The target was human carboxypeptidase Z (CPZ).

Target sequence: NPAGECHRPPAADSATCVDLQLRTCSDAAYNHTTFPNLLQHRSWEVVEASSEYILLSVLHQLLEGQCNPDLRLLGCAVLAPRCEGGWVRRPCRHICEGLREVCQPAFDAIDMAWPYFLDCHRYFTREDEGCYDP

Starting nanobody, numbered sequentially along the chain: QVQLQESGGGLVQPGGSLRLSCAASGFTFDSYYMSWVRQAPGEGREWVSSISGSGGRTYYADSVKGRFTIARDNVKNTLYLLMDSLKSDDTAVYYCAKPYSRGYWMPFDYWGQGTQVTVSS

Modelled complex:
Amino acid sequence: NPAGECHRPPAADSATCVDLQLRTCSDAAYNHTTFPNLLQHRSWEVVEASSEYILLSVLHQLLEGQCNPDLRLLGCAVLAPRCEGGWVRRPCRHICEGLREVCQPAFDAIDMAWPYFLDCHRYFTREDEGCYDP
Amino acid sequence: QVQLQESGGGLVQPGGSLRLSCAASGFTFDSYYMSWVRQAPGEGREWVSSISGSGGRTYYADSVKGRFTIARDNVKNTLYLLMDSLKSDDTAVYYCAKPYSRGYWMPFDYWGQGTQVTVSS
Repeated sequence: NPAGECHRPPAADSATCVDLQLRTCSDAAYNHTTFPNLLQHRSWEVVEASSEYILLSVLHQLLEGQCNPDLRLLGCAVLAPRCEGGWVRRPCRHICEGLREVCQPAFDAIDMAWPYFLDCHRYFTREDEGCYDP
Repeated sequence: QVQLQESGGGLVQPGGSLRLSCAASGFTFDSYYMSWVRQAPGEGREWVSSISGSGGRTYYADSVKGRFTIARDNVKNTLYLLMDSLKSDDTAVYYCAKPYSRGYWMPFDYWGQGTQVTVSS
């Protein structure tokens, strides 16, 4: 059974895909997400009241342009993860690591720690495991 | 033990002014950044402004910069938001928020109950 044995399994997270409804993430490259999200939030109401969501507002308003577009979308990939055909796709780890390296001085300048929910090893996967660029 | 209580909200006409207050207790107020966050009907919570423990550093969302002023009185343990040139888009419940860490202004671990600001013509 070469096809069955040779196929890489999907991103390992089966899910029911729902419409992405966060306005701050409306420019994401995908239209569907799932609950629970990668932080185990179970509804838009919970997401929209969370510190993690409020941070997206701060990233949008305060951090440098080179950080803001990509960094906000990185946060979107955790709070509203991409869901395709019943499967969750995880964002690529190397994107997270690169943004952290580039953006850390901007966080230091405003007395803000790198966001705990953007742990590059916990929520992000390697390219050879089927990740996508957020 | 940590308590934050907002007050000063109300109904105002566009172009009007309000001053919000947040009485803080149960922690060393002057050691922490403090923040204002607001939530309009049907929307998620939106960061508005933050101020360092000493008052020496302030930050504002673009939507309020030039119109709102954050301030604190470390003798009275009170945080303020002075709102001028109010617009209908400023209609929201306004929350005072305390961060977990002394050196960073997010994430937040305590919130007040909120005070309603309504700007209508």

All structures and outcomes described here were computed, and none was measured in an experiment.

## Variant 1: Y33G/G53S

In the binder's CDR1, Y33 lay against target D111 and hydrogen-bonded to it, whereas G53 in CDR2 had no stable contact. The double mutation scored below the starting design. Neither new residue engaged the target, and binder M106 lost contact with target I54. Removing the tyrosine may have contributed, but the two mutations were not separated.

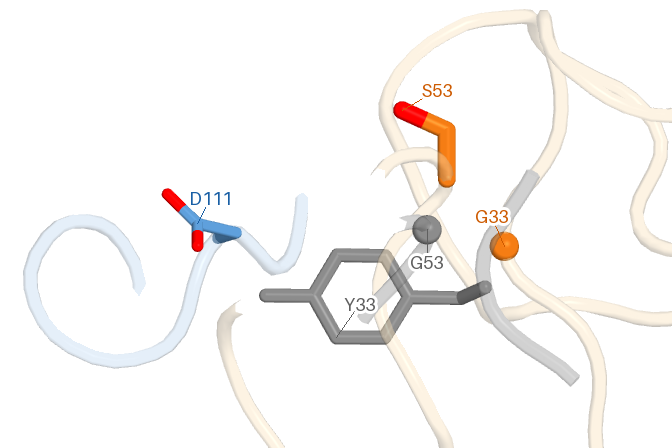
Y33G/G53S near target D111, with old side chains in gray, new ones in orange and the target in blue. These views use one predicted model apiece and draw its polar contacts as dashes; the text follows the consensus of the predictions, so the two can differ.

## Variant 2: Y33G/G53S/Y59W

The same pair was combined with a mutation of CDR2 residue Y59, which rested on target L62 and I110. Computed binding was about level with the start. W59 kept both contacts and also reached target D111. Since only Y59W distinguished this variant from the first, the larger ring appeared to offset the earlier loss, perhaps by covering a residue that Y33 had touched.

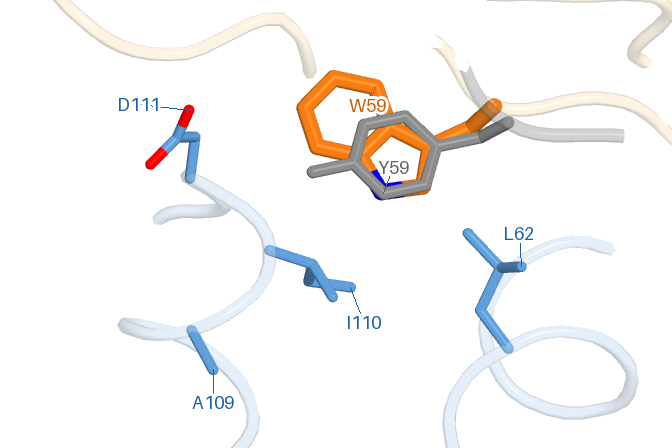
Y59W with target L62, A109, I110 and D111.

## Variant 3: Y33A/Y100R/R102S

Binder Y33, the partner of target D111, was shortened to alanine, alongside mutations of two CDR3 residues that lacked stable contacts. Predicted affinity hardly moved from that of the start. None of the new residues engaged the target, which suggested that the Y33 hydrogen bond was dispensable in this setting.

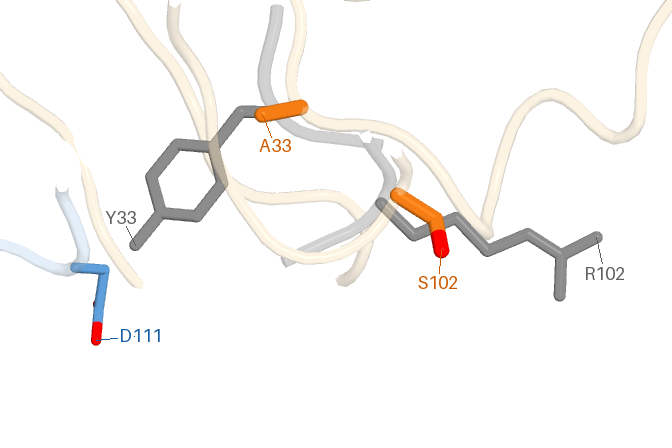
Y33A and R102S with target D111.

## Variant 4: Y33A/S54K

The ring facing target D111 was again removed, this time with a lysine replacing the noncontacting S54 in CDR2. The variant scored about the same as the start, which remained the best design so far. A33 and K54 made no lasting contacts, but binder W105 gained a backbone hydrogen bond with target D111, and binder W47 gained one with target S57. These may have compensated for the missing tyrosine.

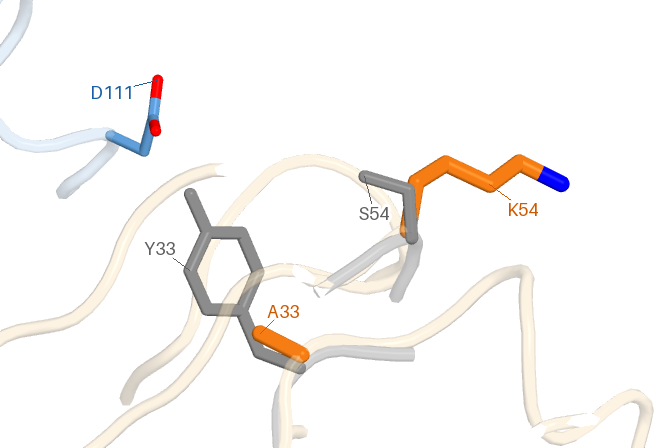
Y33A/S54K with target D111.

## Variant 5: Y33G/G53S/Y59W/M106F/F108Y

Two CDR3 mutations were added to those of variant 2. M106 had touched target I54 and L55, while F108 lay against I54 and formed a backbone hydrogen bond to target S51. Predicted affinity rose above that of the start, and all five mutations were carried forward.

F106 retained the methionine's contacts and extended to target M112 and F117. Y108 kept the interactions of F108 and also settled against S51. Elsewhere, binder Y100 met target Y116. Comparison with variant 2 pointed to the CDR3 pair, without distinguishing between its members. A plausible reason was that a broad aromatic ring at 106 covered this hydrophobic patch more fully than a flexible methionine.

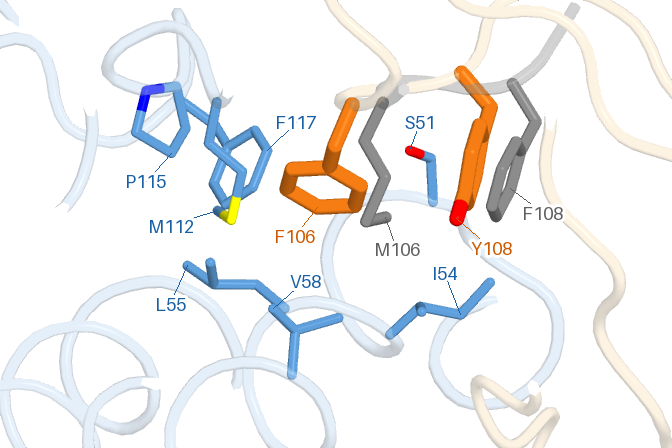
M106F and F108Y with target S51, I54, L55, V58, M112, P115 and F117.

## Variant 6: S52N/S53P/Y108F

In CDR2, S52 only grazed target D111 and S53 had no stable contact, while Y108 in CDR3 engaged target S51 and I54. The calculation disfavored this variant relative to variant 5. F108 retained only a marginal contact with S51, and framework residue R45 lost its interactions with target E48 and A49. A looser fit around 108 was a possible cause, although phenylalanine had made good contacts there at the start and the CDR2 mutations could also have mattered.

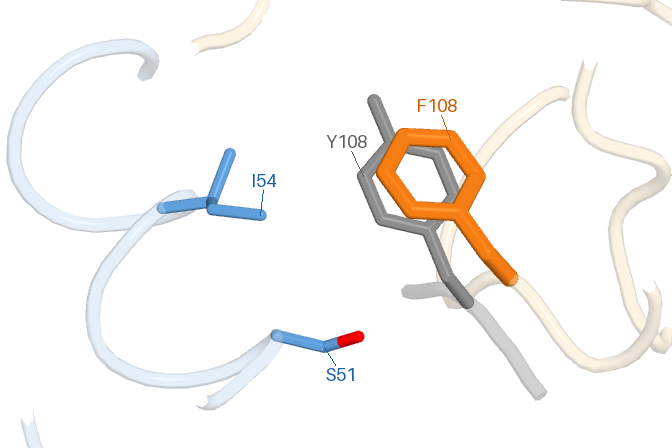
Y108F with target S51 and I54.

## Variant 7: S52N/G103K

S52 in CDR2 and G103 in CDR3 each made only glancing contact with target D111. With both enlarged, computed binding went down sharply from variant 5. The binder could no longer be placed reliably on the target, so no contacts were available to explain the drop or assign it to either mutation.

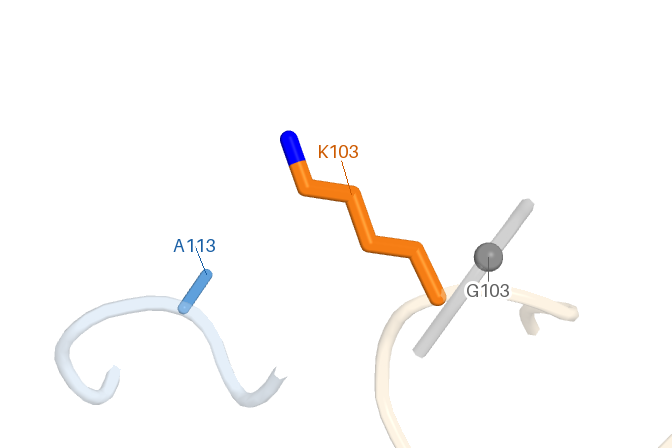
G103K with target A113.

## Variant 8: Y100K/R102K/Y108W

Of these CDR3 residues, Y100 touched target Y116, R102 had no stable partner, and Y108 contacted target S51 and I54. Predicted affinity probably fell, and variant 5 was retained. Neither lysine engaged the target. W108 stayed against S51 and I54 without the backbone hydrogen bond, and binder R45 again parted from target E48 and A49. Any of these losses could have contributed.

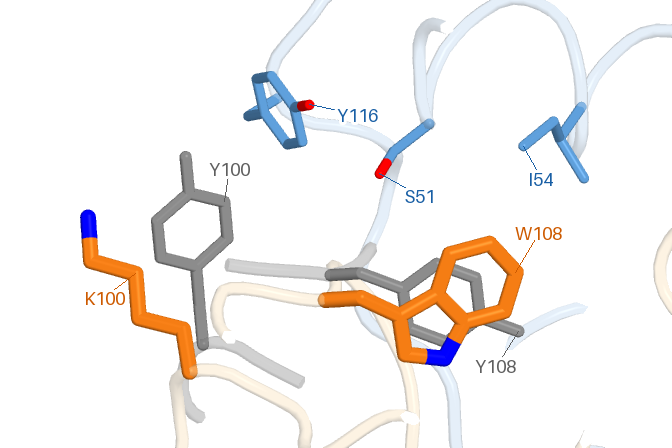
Y108W and Y100K with target S51, I54 and Y116.

## Variant 9: R102G

The CDR3 arginine, which made no lasting contact with the target, was replaced on its own. This variant scored far below variant 5. G102 was equally uninvolved, so direct contacts did not explain the result. Elsewhere, binder V37, W47 and W59 lost contact with target I54, Q61 and L62, respectively, while binder Y104 and F106 gained interactions. Glycine may have altered how this particular loop sequence seated the binder.

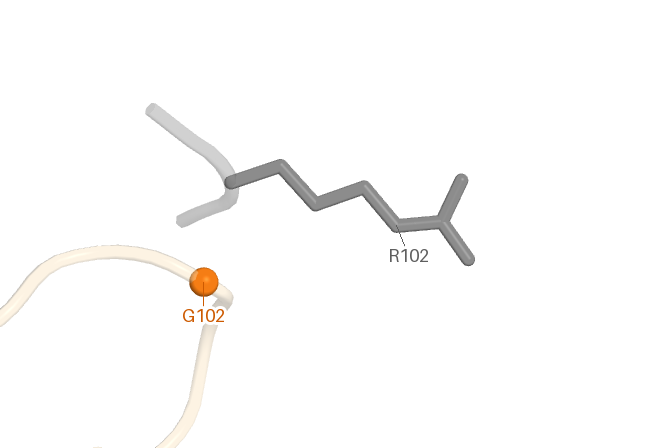
R102G, with no target residue near enough to be drawn.

## Variant 10: S31D/Y108W

S31 in CDR1 had no stable contact, and Y108 in CDR3 sat against target S51 and I54. The calculation slightly favored the pair over variant 5, making it the best design so far. D31 did not engage the target. W108 kept both neighbors but lost the backbone hydrogen bond, and binder F106 gained contacts with target S51 and Y116. Closer aromatic packing may have helped, although the probable decline with W108 in variant 8 argued against a general benefit from tryptophan.

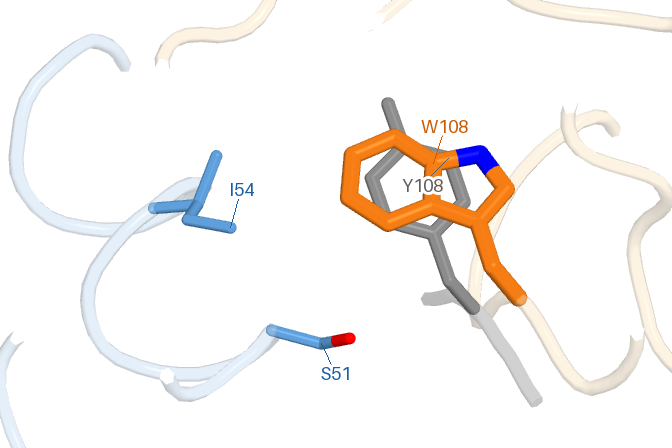
Y108W with target S51 and I54.

## Variant 11: D31S/S53P/R102G/G103K

Binder position 31 was returned to serine, together with one mutation in CDR2 and two in CDR3. Among the old residues, only G103 brushed the target, at D111. Computed binding went up slightly from variant 10, and all four mutations were kept.

K103 likewise only skimmed D111, the other new residues had no stable contacts, and binder R57 lost its hydrogen bond to the backbone of target A109. The contacts therefore did not account for the gain. R102G and G103K had each appeared in a large decline, so their effects seemed to depend on the surrounding sequence. One possibility was that the loop benefited from glycine at just one of these positions, with a positive charge at the other.

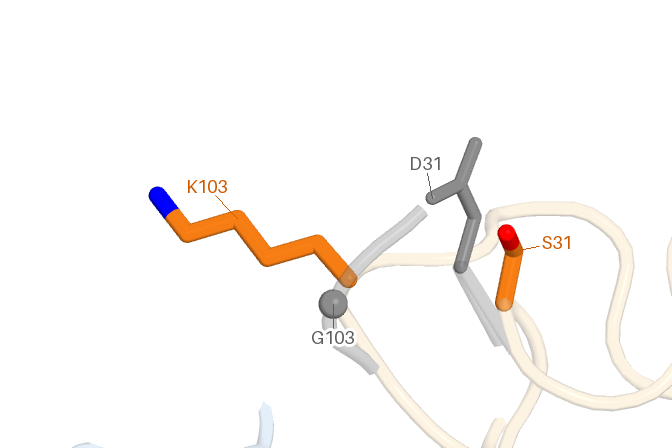
G103K and D31S, with no target residue near enough to be drawn.

## Variant 12: S52N

CDR2 residue S52, at the fringe of target D111, was mutated alone. Predicted affinity was essentially unchanged, and variant 11 remained the best design so far. N52 was just as peripheral, although binder R57 regained its hydrogen bond to target A109. This tolerance suggested that S52N was not solely responsible for the declines in variants 6 and 7.

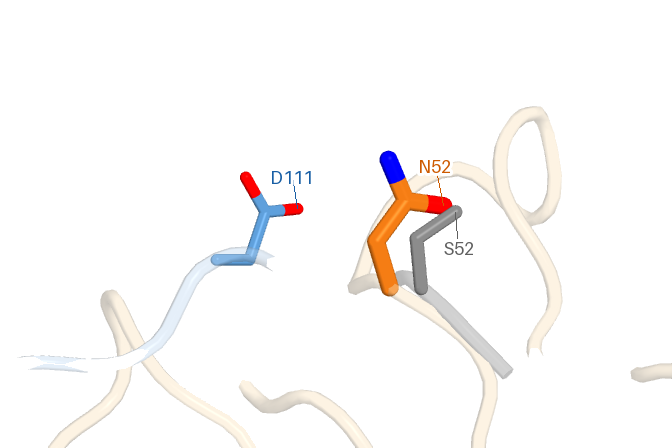
S52N with target D111.

## Variant 13: F106Q

F106 in CDR3 lay among target S51, L55, M112, Y116 and F117. With glutamine in its place, the design scored below variant 11. Q106 kept only a faint contact with L55, and the binder shifted. Some framework contacts returned, but binder R57 lost its salt bridge to target D111, and binder W59 left target I110 and D111. The polar amide was probably a poor substitute for an aromatic ring on this largely nonpolar surface.

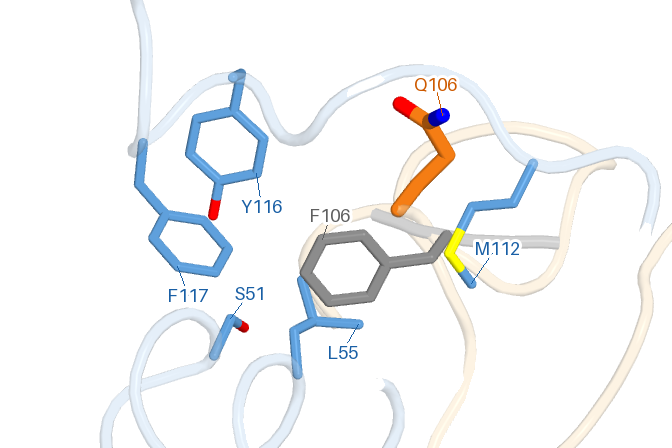
F106Q with target S51, L55, M112, Y116 and F117.

## Variant 14: S52D/W105Y/F106M

Binder S52 lightly touched target D111. In CDR3, W105 rested on target L62 and M112 and hydrogen-bonded to the backbone of target I110, while F106 covered the patch around target L55 and F117. Predicted affinity fell steeply from variant 11, and no dependable model of the complex emerged. Shrinking adjacent aromatic residues may have disrupted the packing, and D52 may have repelled target D111, but neither explanation was isolated.

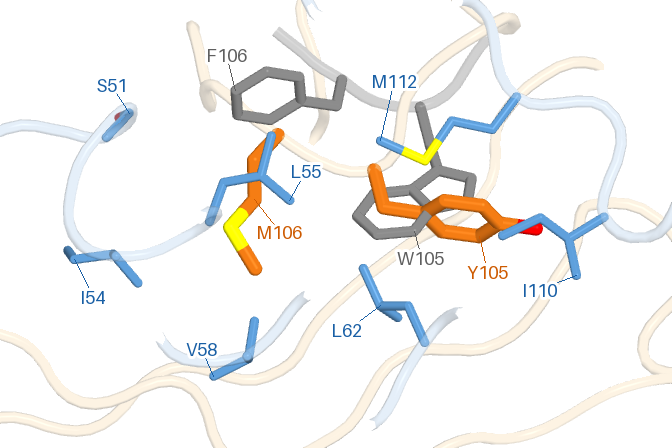
F106M and W105Y with target S51, I54, L55, V58, L62, I110 and M112.

## Final design and target preferences

Variant 11 was the best design overall and scored far above the start, from which it differed by Y33G/G53P/Y59W/R102G/G103K/M106F/F108W. Its interface was predicted with confidence.

Final sequence: QVQLQESGGGLVQPGGSLRLSCAASGFTFDSYGMSWVRQAPGEGREWVSSISPSGGRTWYADSVKGRFTIARDNVKNTLYLLMDSLKSDDTAVYYCAKPYSGKYWFPWDYWGQGTQVTVSS

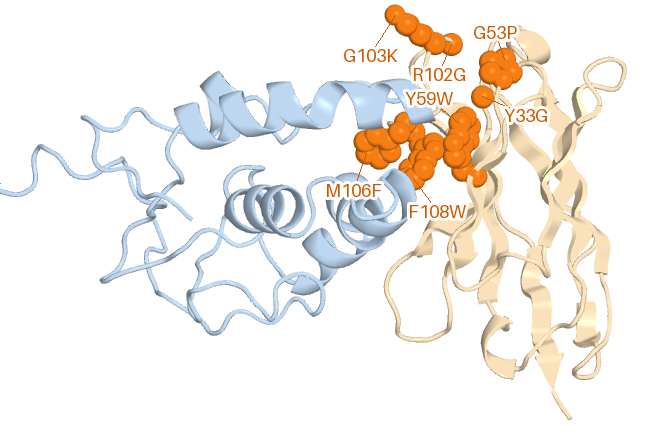
The final complex, with the target in pale blue, the binder in pale orange and side chains that differ from the start as orange spheres.

The predictions favored an aromatic-rich CDR3 spanning the target's hydrophobic helical surface and the neighboring loop. The clearest preference was for phenylalanine over glutamine at binder position 106, against target L55, M112, Y116 and F117. Tryptophan or tyrosine at 108 suited target S51 and I54. Binder W105 bridged target L62 and M112, Y104 covered target D111 to A113, and P107 met target Y116, although these three were never varied individually.

In CDR2, the calculation favored tryptophan at 59 beside target I110 and D111, at least once Y33 was gone, and R57 supplied a positive charge for D111. The unmutated framework residues also contributed, with R45 on target I54, W47 on target V58 and L62, and D62 at target Q61.

The predictions argued against a polar residue at 106, against shrinking 105 and 106 while adding an acid at 52, and against introducing R102G or G103K without the other.